# A minibinder interface with a DUF4376 domain-containing protein

The starting design is an 86-residue helical minibinder that lies against a DUF4376 domain-containing protein from Pseudomonadota.

Target sequence: MYAKSVGKWFQTDDATRLQYLALALESVTGGFKKPINWKTMDNSFLMLTPELLREIMQAMHDDEQADFINAEKHKAAMLKSENPLEYDYSGGWTANYEQSAAELEEAEK

Starting design: GKLKKLLKKAKKLLKRAGARSKKVVKFVLKRISKFLEKNPDVDEEVLAELLQLIKWAARFGFTKAALFAYVAEAVLEIAEESEREQ

All structures and binding outcomes here are computed predictions, not measurements.

Binder helices 2 and 3 cover a largely hydrophobic stretch of the target that includes Leu18, Leu21, Leu25 and Val28. Binder helix 4 runs across a second patch, from target Phe68, Trp93 and Tyr89 to Met78 and Leu85. Each round mutates the current lead, meaning the best design so far.

## The faces of helices 3 and 4

Round 1 puts glutamine in place of Val75. Computationally, this binder compares very favorably with the starting design. Glutamine keeps valine's packing against target Met78, Leu85 and Tyr89, and adds hydrogen bonds to the backbone of target Pro84, Leu85 and Tyr87. Satisfying those backbone groups probably explains the gain, even as binder Glu49 loses a salt bridge to target Arg54. The mutation is carried forward.

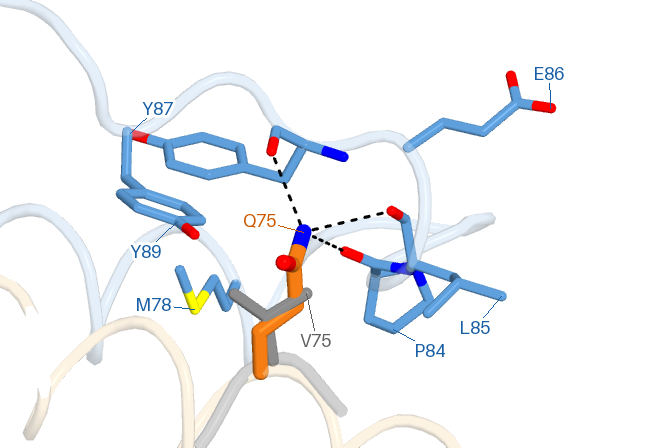
Glutamine (orange) in place of binder Val75 (gray), with target Met78, Pro84, Leu85, Tyr87 and Tyr89 in blue. Dashes in these pictures mark polar contacts in a single prediction; the text follows the consensus of the predictions, so the two can differ.

Round 2 puts valine in place of Leu53 and alanine in place of Trp56. What the pair does, basically, is boost predicted binding. Val53 still meets target Ala24 and Leu25 but leaves Leu21. Trp56 lies against target Met57 and Met60, whereas alanine only grazes Leu21 and Met57. The smaller side chains may let helix 3 settle differently, since binder Ala57 now reaches target Leu21 and binder Arg59 forms a salt bridge with target Glu64. Both mutations are kept.

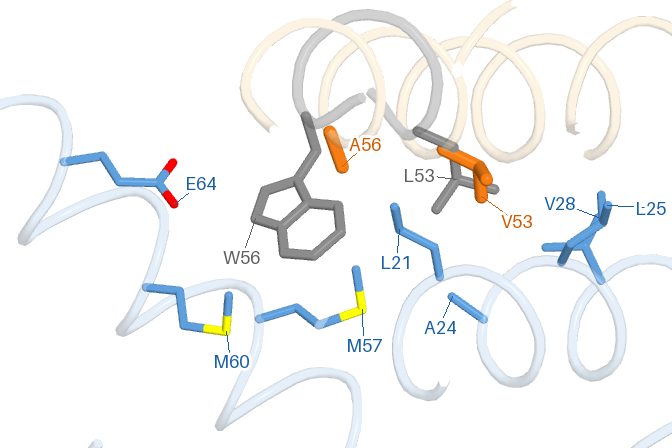
Valine and alanine in place of binder Leu53 and Trp56, with target Leu21, Ala24, Leu25, Met57 and Met60.

Round 3, with threonine in place of Phe35 and tyrosine in place of Val71, is predicted to be strongly affinity-reducing. In the current lead, Phe35 rests on target Thr29, and Val71 sits among target Ala71, Tyr89 and Trp93. The mutant cannot be placed reliably, so crowding by tyrosine and loss of the phenylalanine's packing are only possible causes. Neither mutation is kept.

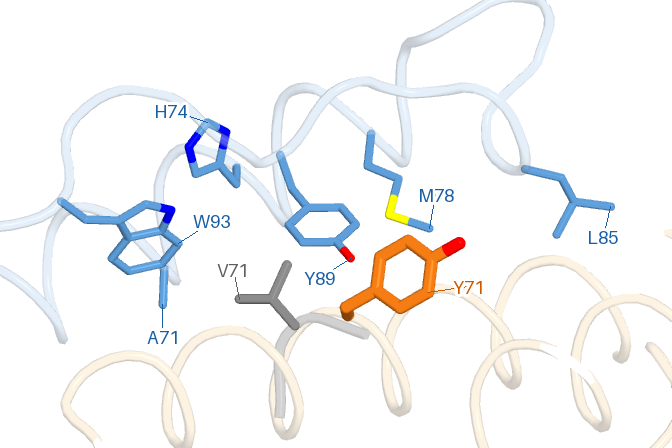
Tyrosine in place of binder Val71, with target Ala71, Tyr89 and Trp93.

Round 4 puts methionine in place of Ala57 and lysine in place of Arg59, which seems to hurt predicted binding badly. Ala57 touches target Leu21, while Arg59 hydrogen-bonds to target His61 and pairs with Glu64. No dependable bound arrangement emerges for the mutant. Methionine may be too large, or lysine may keep the charge without matching arginine's bonding geometry. The current lead stands.

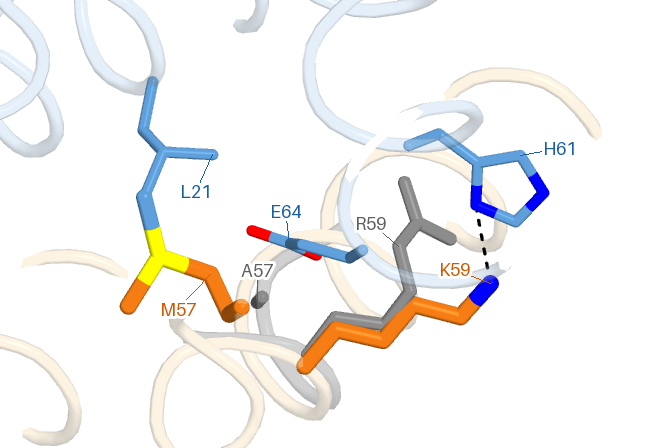
Methionine and lysine in place of binder Ala57 and Arg59, with target Leu21, His61 and Glu64.

## Around target Glu64, Leu85 and Val28

Round 5 puts valine in place of Arg59 and proline in place of Ala79. Computationally, this binder compares unfavorably with the current lead. Valine gives up the polar bonds to target His61 and Glu64, and proline loses alanine's contact with target Leu85. Proline also tends to disturb helices, so either mutation could be responsible. Both are dropped.

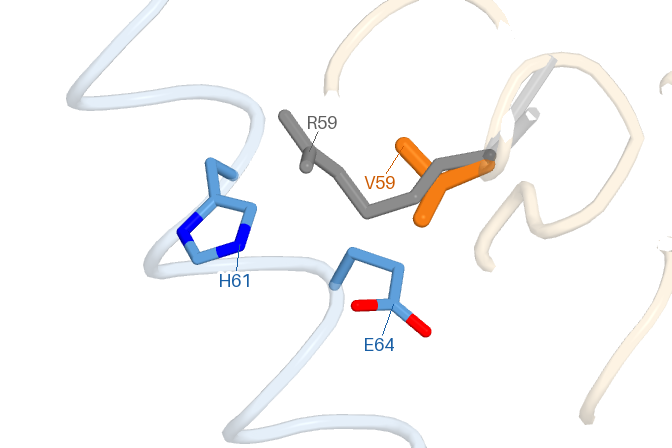
Valine in place of binder Arg59, with target His61 and Glu64.

Round 6 puts glutamine in place of Arg59 and leucine in place of Gln75. What this does is sharply reduce predicted binding. The mutant's position on the target is uncertain, but neutral glutamine cannot form the salt bridge with target Glu64, and leucine's side chain cannot hydrogen-bond to the target backbone. Either loss may matter, and the pair is discarded.

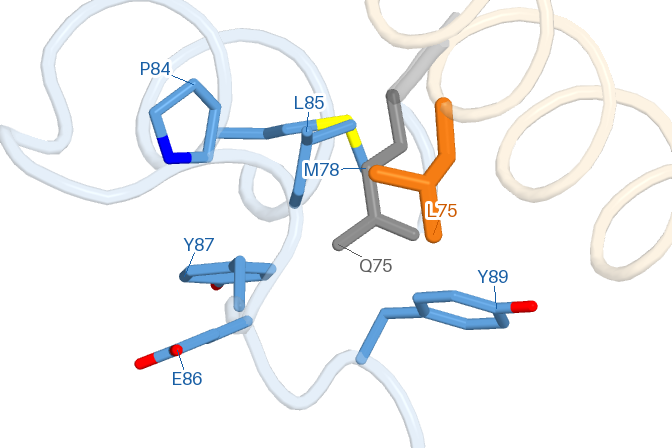
Leucine in place of binder Gln75, with target Met78, Pro84, Leu85, Tyr87 and Tyr89.

Round 7, with lysine in place of Glu49 and leucine in place of Arg84, is predicted to be affinity-neutral. Lysine leans on target Val28 as glutamate does, suggesting that this contact uses the side chain's carbon stem regardless of charge. Neither residue at binder position 84 holds a lasting contact with the target. The current lead is unchanged.

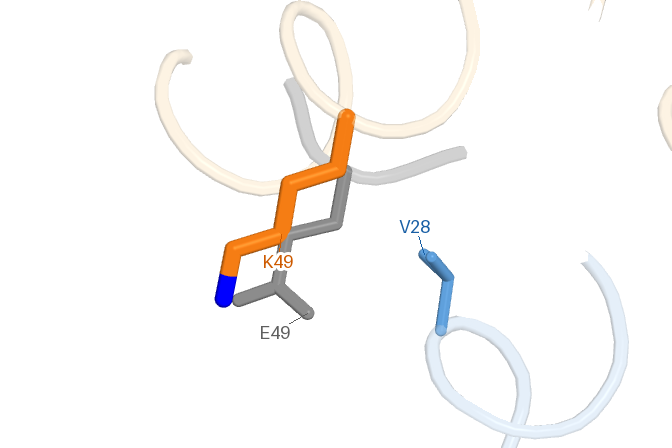
Lysine in place of binder Glu49, with target Val28.

Round 8 puts leucine in place of both Ala56 and Gln75, which seems to hurt predicted binding severely. Ala56 only brushes the target, while Gln75 bonds to its backbone, and the mutant gives no trustworthy complex to compare. Leu75 is shared with round 6, which casts suspicion on it, though it is never tested alone. Neither mutation is kept.

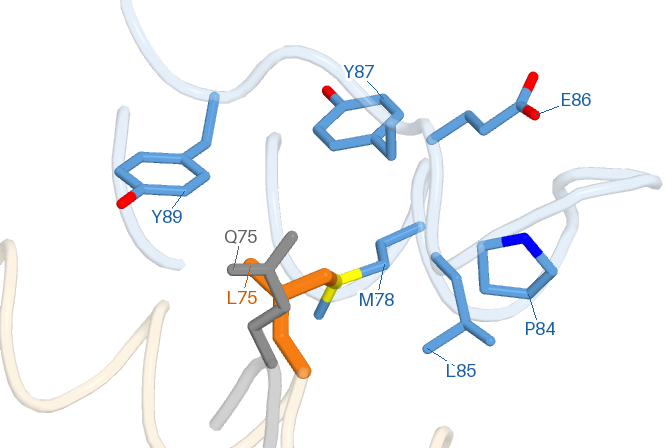
Leucine in place of binder Gln75, beside target Met78, Pro84, Leu85, Tyr87 and Tyr89.

## The leucine stretch and the aromatic patch

Round 9 puts glutamine in place of Arg20 and methionine in place of Leu50. Computationally, this design binds less well than the current lead. Arg20 forms a salt bridge with target Asp14, despite the like charge of target Arg17 nearby, whereas glutamine finds no stable partner. Methionine keeps leucine's contact with target Val28, although binder Glu49 loses its own. The missing salt bridge is a plausible but unproven cause. Both mutations are dropped.

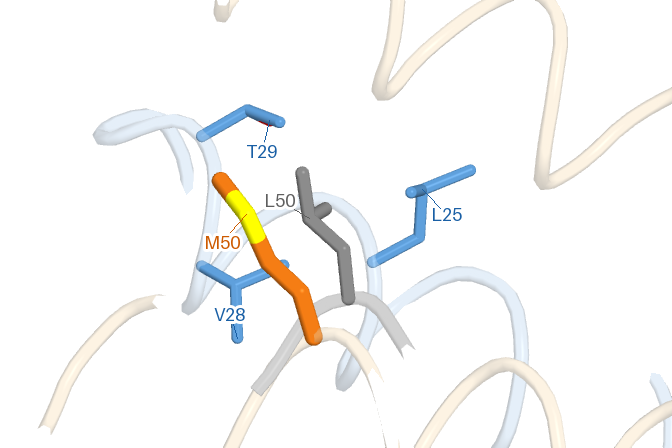
Methionine in place of binder Leu50, with target Leu25, Val28 and Thr29.

Round 10 puts phenylalanine in place of Gln75 and arginine in place of Ala79. Basically, this leaves predicted binding as it is. Phenylalanine lies against target Met78, Leu85 and Tyr89 without glutamine's hydrogen bonds, and arginine keeps alanine's contact with target Leu85. Those bonds therefore appear replaceable, perhaps through the ring's broader packing or with help from arginine. The current lead retains Gln75 and Ala79.

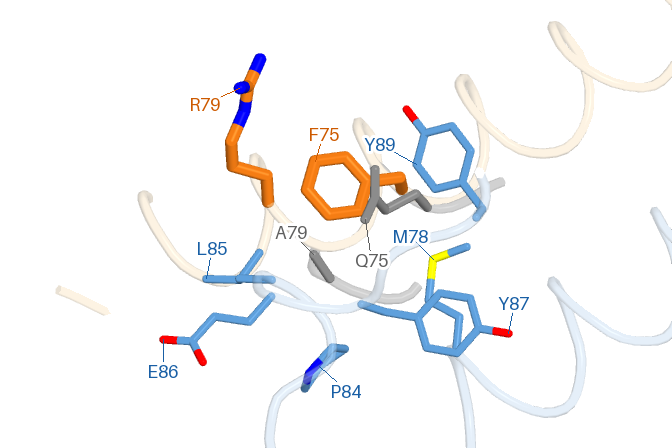
Phenylalanine and arginine in place of binder Gln75 and Ala79, with target Met78, Leu85 and Tyr89.

Round 11, with alanine in place of Val24 and glutamine in place of Leu67, is predicted to be affinity-enhancing. Binder position 24 only skims target Leu18 and Leu21, before and after. Gln67 keeps leucine's contacts with target Asp67, Phe68 and Trp93, but not Ala71. Binder Phe27 gains packing against target Leu18 and Ala22, and binder Val28 against target Leu21. Alanine may let helix 2 sit closer, or glutamine may better suit the neighboring aspartate. Both are carried forward.

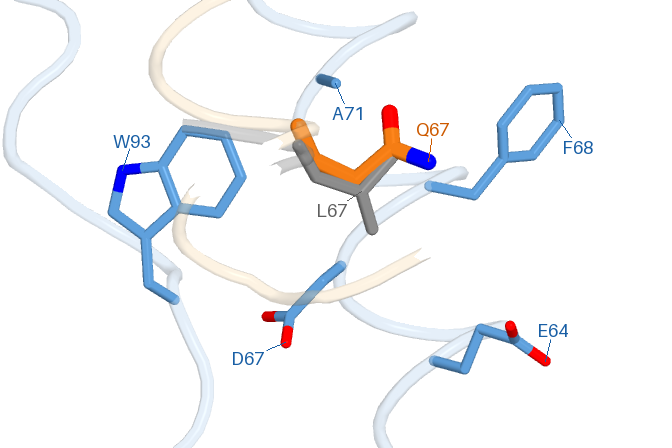
Glutamine in place of binder Leu67, with target Asp67, Phe68, Ala71 and Trp93.

Round 12 puts glutamine in place of Glu49, which seems binding-neutral in the prediction. The contact with target Val28 persists, again suggesting that charge matters little here. The current lead keeps glutamate.

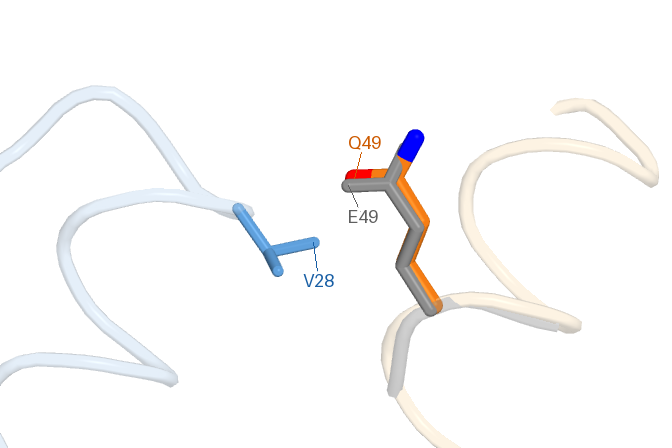
Glutamine in place of binder Glu49, with target Val28.

## Around target Trp93, Leu21 and Pro84

Round 13 puts valine in place of Ala56 and aspartate in place of Lys64. Computationally, this binder compares very unfavorably with the current lead. Ala56 makes little contact, while Lys64 lies along target Asp67 and Trp93 and hydrogen-bonds to the backbone of target Thr94. The mutant has no reliable placement. Aspartate may be too short for that bond and repelled by target Asp67, although valine, a poorer helix former than alanine, could contribute. Both are discarded.

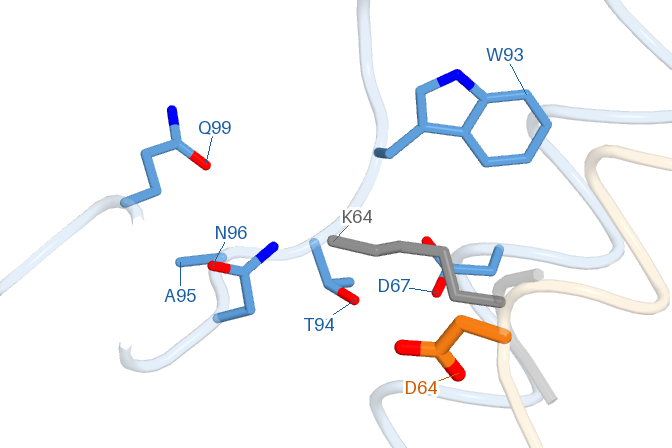
Aspartate in place of binder Lys64, with target Asp67, Trp93 and Thr94.

Round 14 puts isoleucine in place of binder Val28 and glutamate in place of Ala65. What the pair does is raise predicted binding. Isoleucine meets target Leu21 and Leu25 as valine does, and its extra carbon may fill that space better. Binder Tyr70 also gains packing against target Lys75. Binder position 65 has no persistent target contact either way, but an indirect effect remains possible. Both mutations join the current lead.

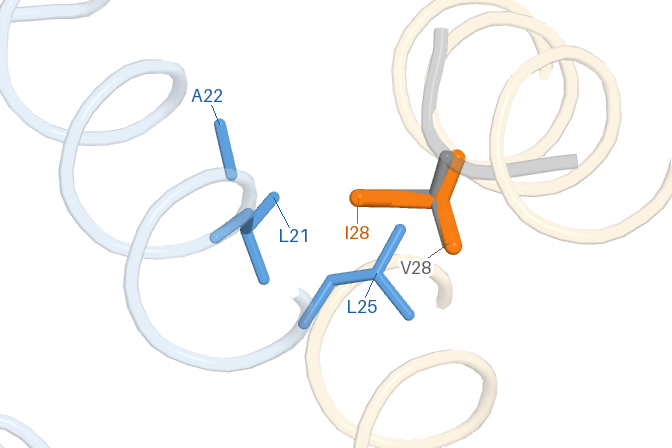
Isoleucine in place of binder Val28, with target Leu21, Ala22 and Leu25.

Round 15, with phenylalanine in place of Ala57 and lysine in place of Phe60, is predicted to be strongly affinity-reducing. Phe60 nestles among target Asp14, Arg17, Leu18 and Leu21, with a backbone hydrogen bond to Arg17, and lysine maintains none of this. Phe57 loses alanine's contact with target Leu21 and only grazes Leu18, so the new ring apparently cannot stand in for the old. The current lead stands.

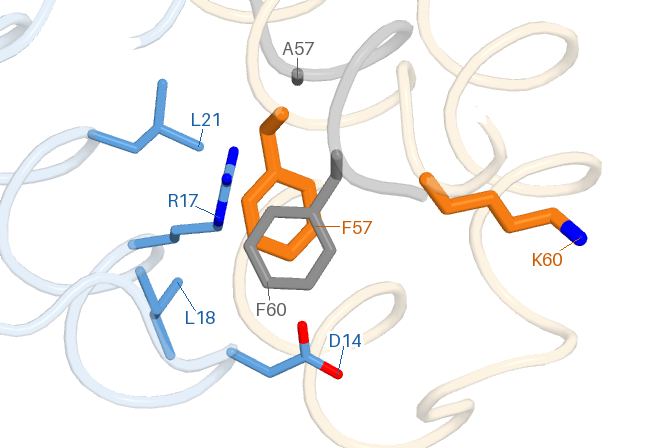
Phenylalanine and lysine in place of binder Ala57 and Phe60, with target Asp14, Arg17, Leu18 and Leu21.

Round 16 puts glutamine in place of Glu49 and valine in place of Ala79, which seems neutral for predicted binding. Gln49 stays against target Val28. Valine adds target Pro84 to alanine's contact with Leu85, but binder Gln75 loses its packing against both, so the changes may cancel. Neither is kept.

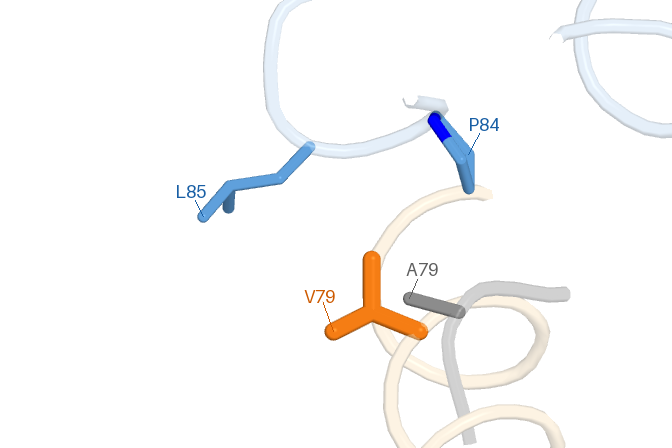
Valine in place of binder Ala79, with target Pro84 and Leu85.

## The whole interface

The best design comes from round 14 and is predicted to bind far better than the start. Its new residues are Ala24, Ile28, Val53, Ala56, Glu65, Gln67 and Gln75.

Final design: GKLKKLLKKAKKLLKRAGARSKKAVKFILKRISKFLEKNPDVDEEVLAELLQVIKAAARFGFTKEAQFAYVAEAQLEIAEESEREQ

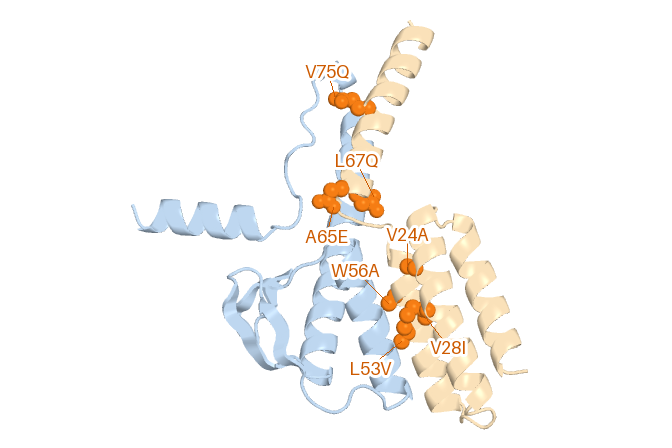
The final complex, with the target pale blue, the binder pale orange and side chains that differ from the start as orange spheres.

Along the target's leucine stretch, the predictions favor hydrophobic cover from binder Phe27, Ile28, Val53 and Phe60, with alanines at 24, 56 and 57. They also favor keeping binder Arg20 and Arg59 opposite target Asp14 and Glu64.

On binder helix 4, they favor Lys64, Gln67 and a compact Val71 around target Trp93. Glutamine at 75, which combines packing with hydrogen bonds to the target backbone, is the only gain traced to a single mutation, though phenylalanine with Arg79 does about as well. Binder position 49 tolerates negative, neutral and positive side chains.

The cautions all come from paired mutations, so individual blame is uncertain. The predictions disfavor designs with bulky residues at binder position 57, tyrosine at 71, aspartate at 64, leucine at 75 or proline at 79, along with those that give up Phe35, Phe60 or either salt-bridging arginine.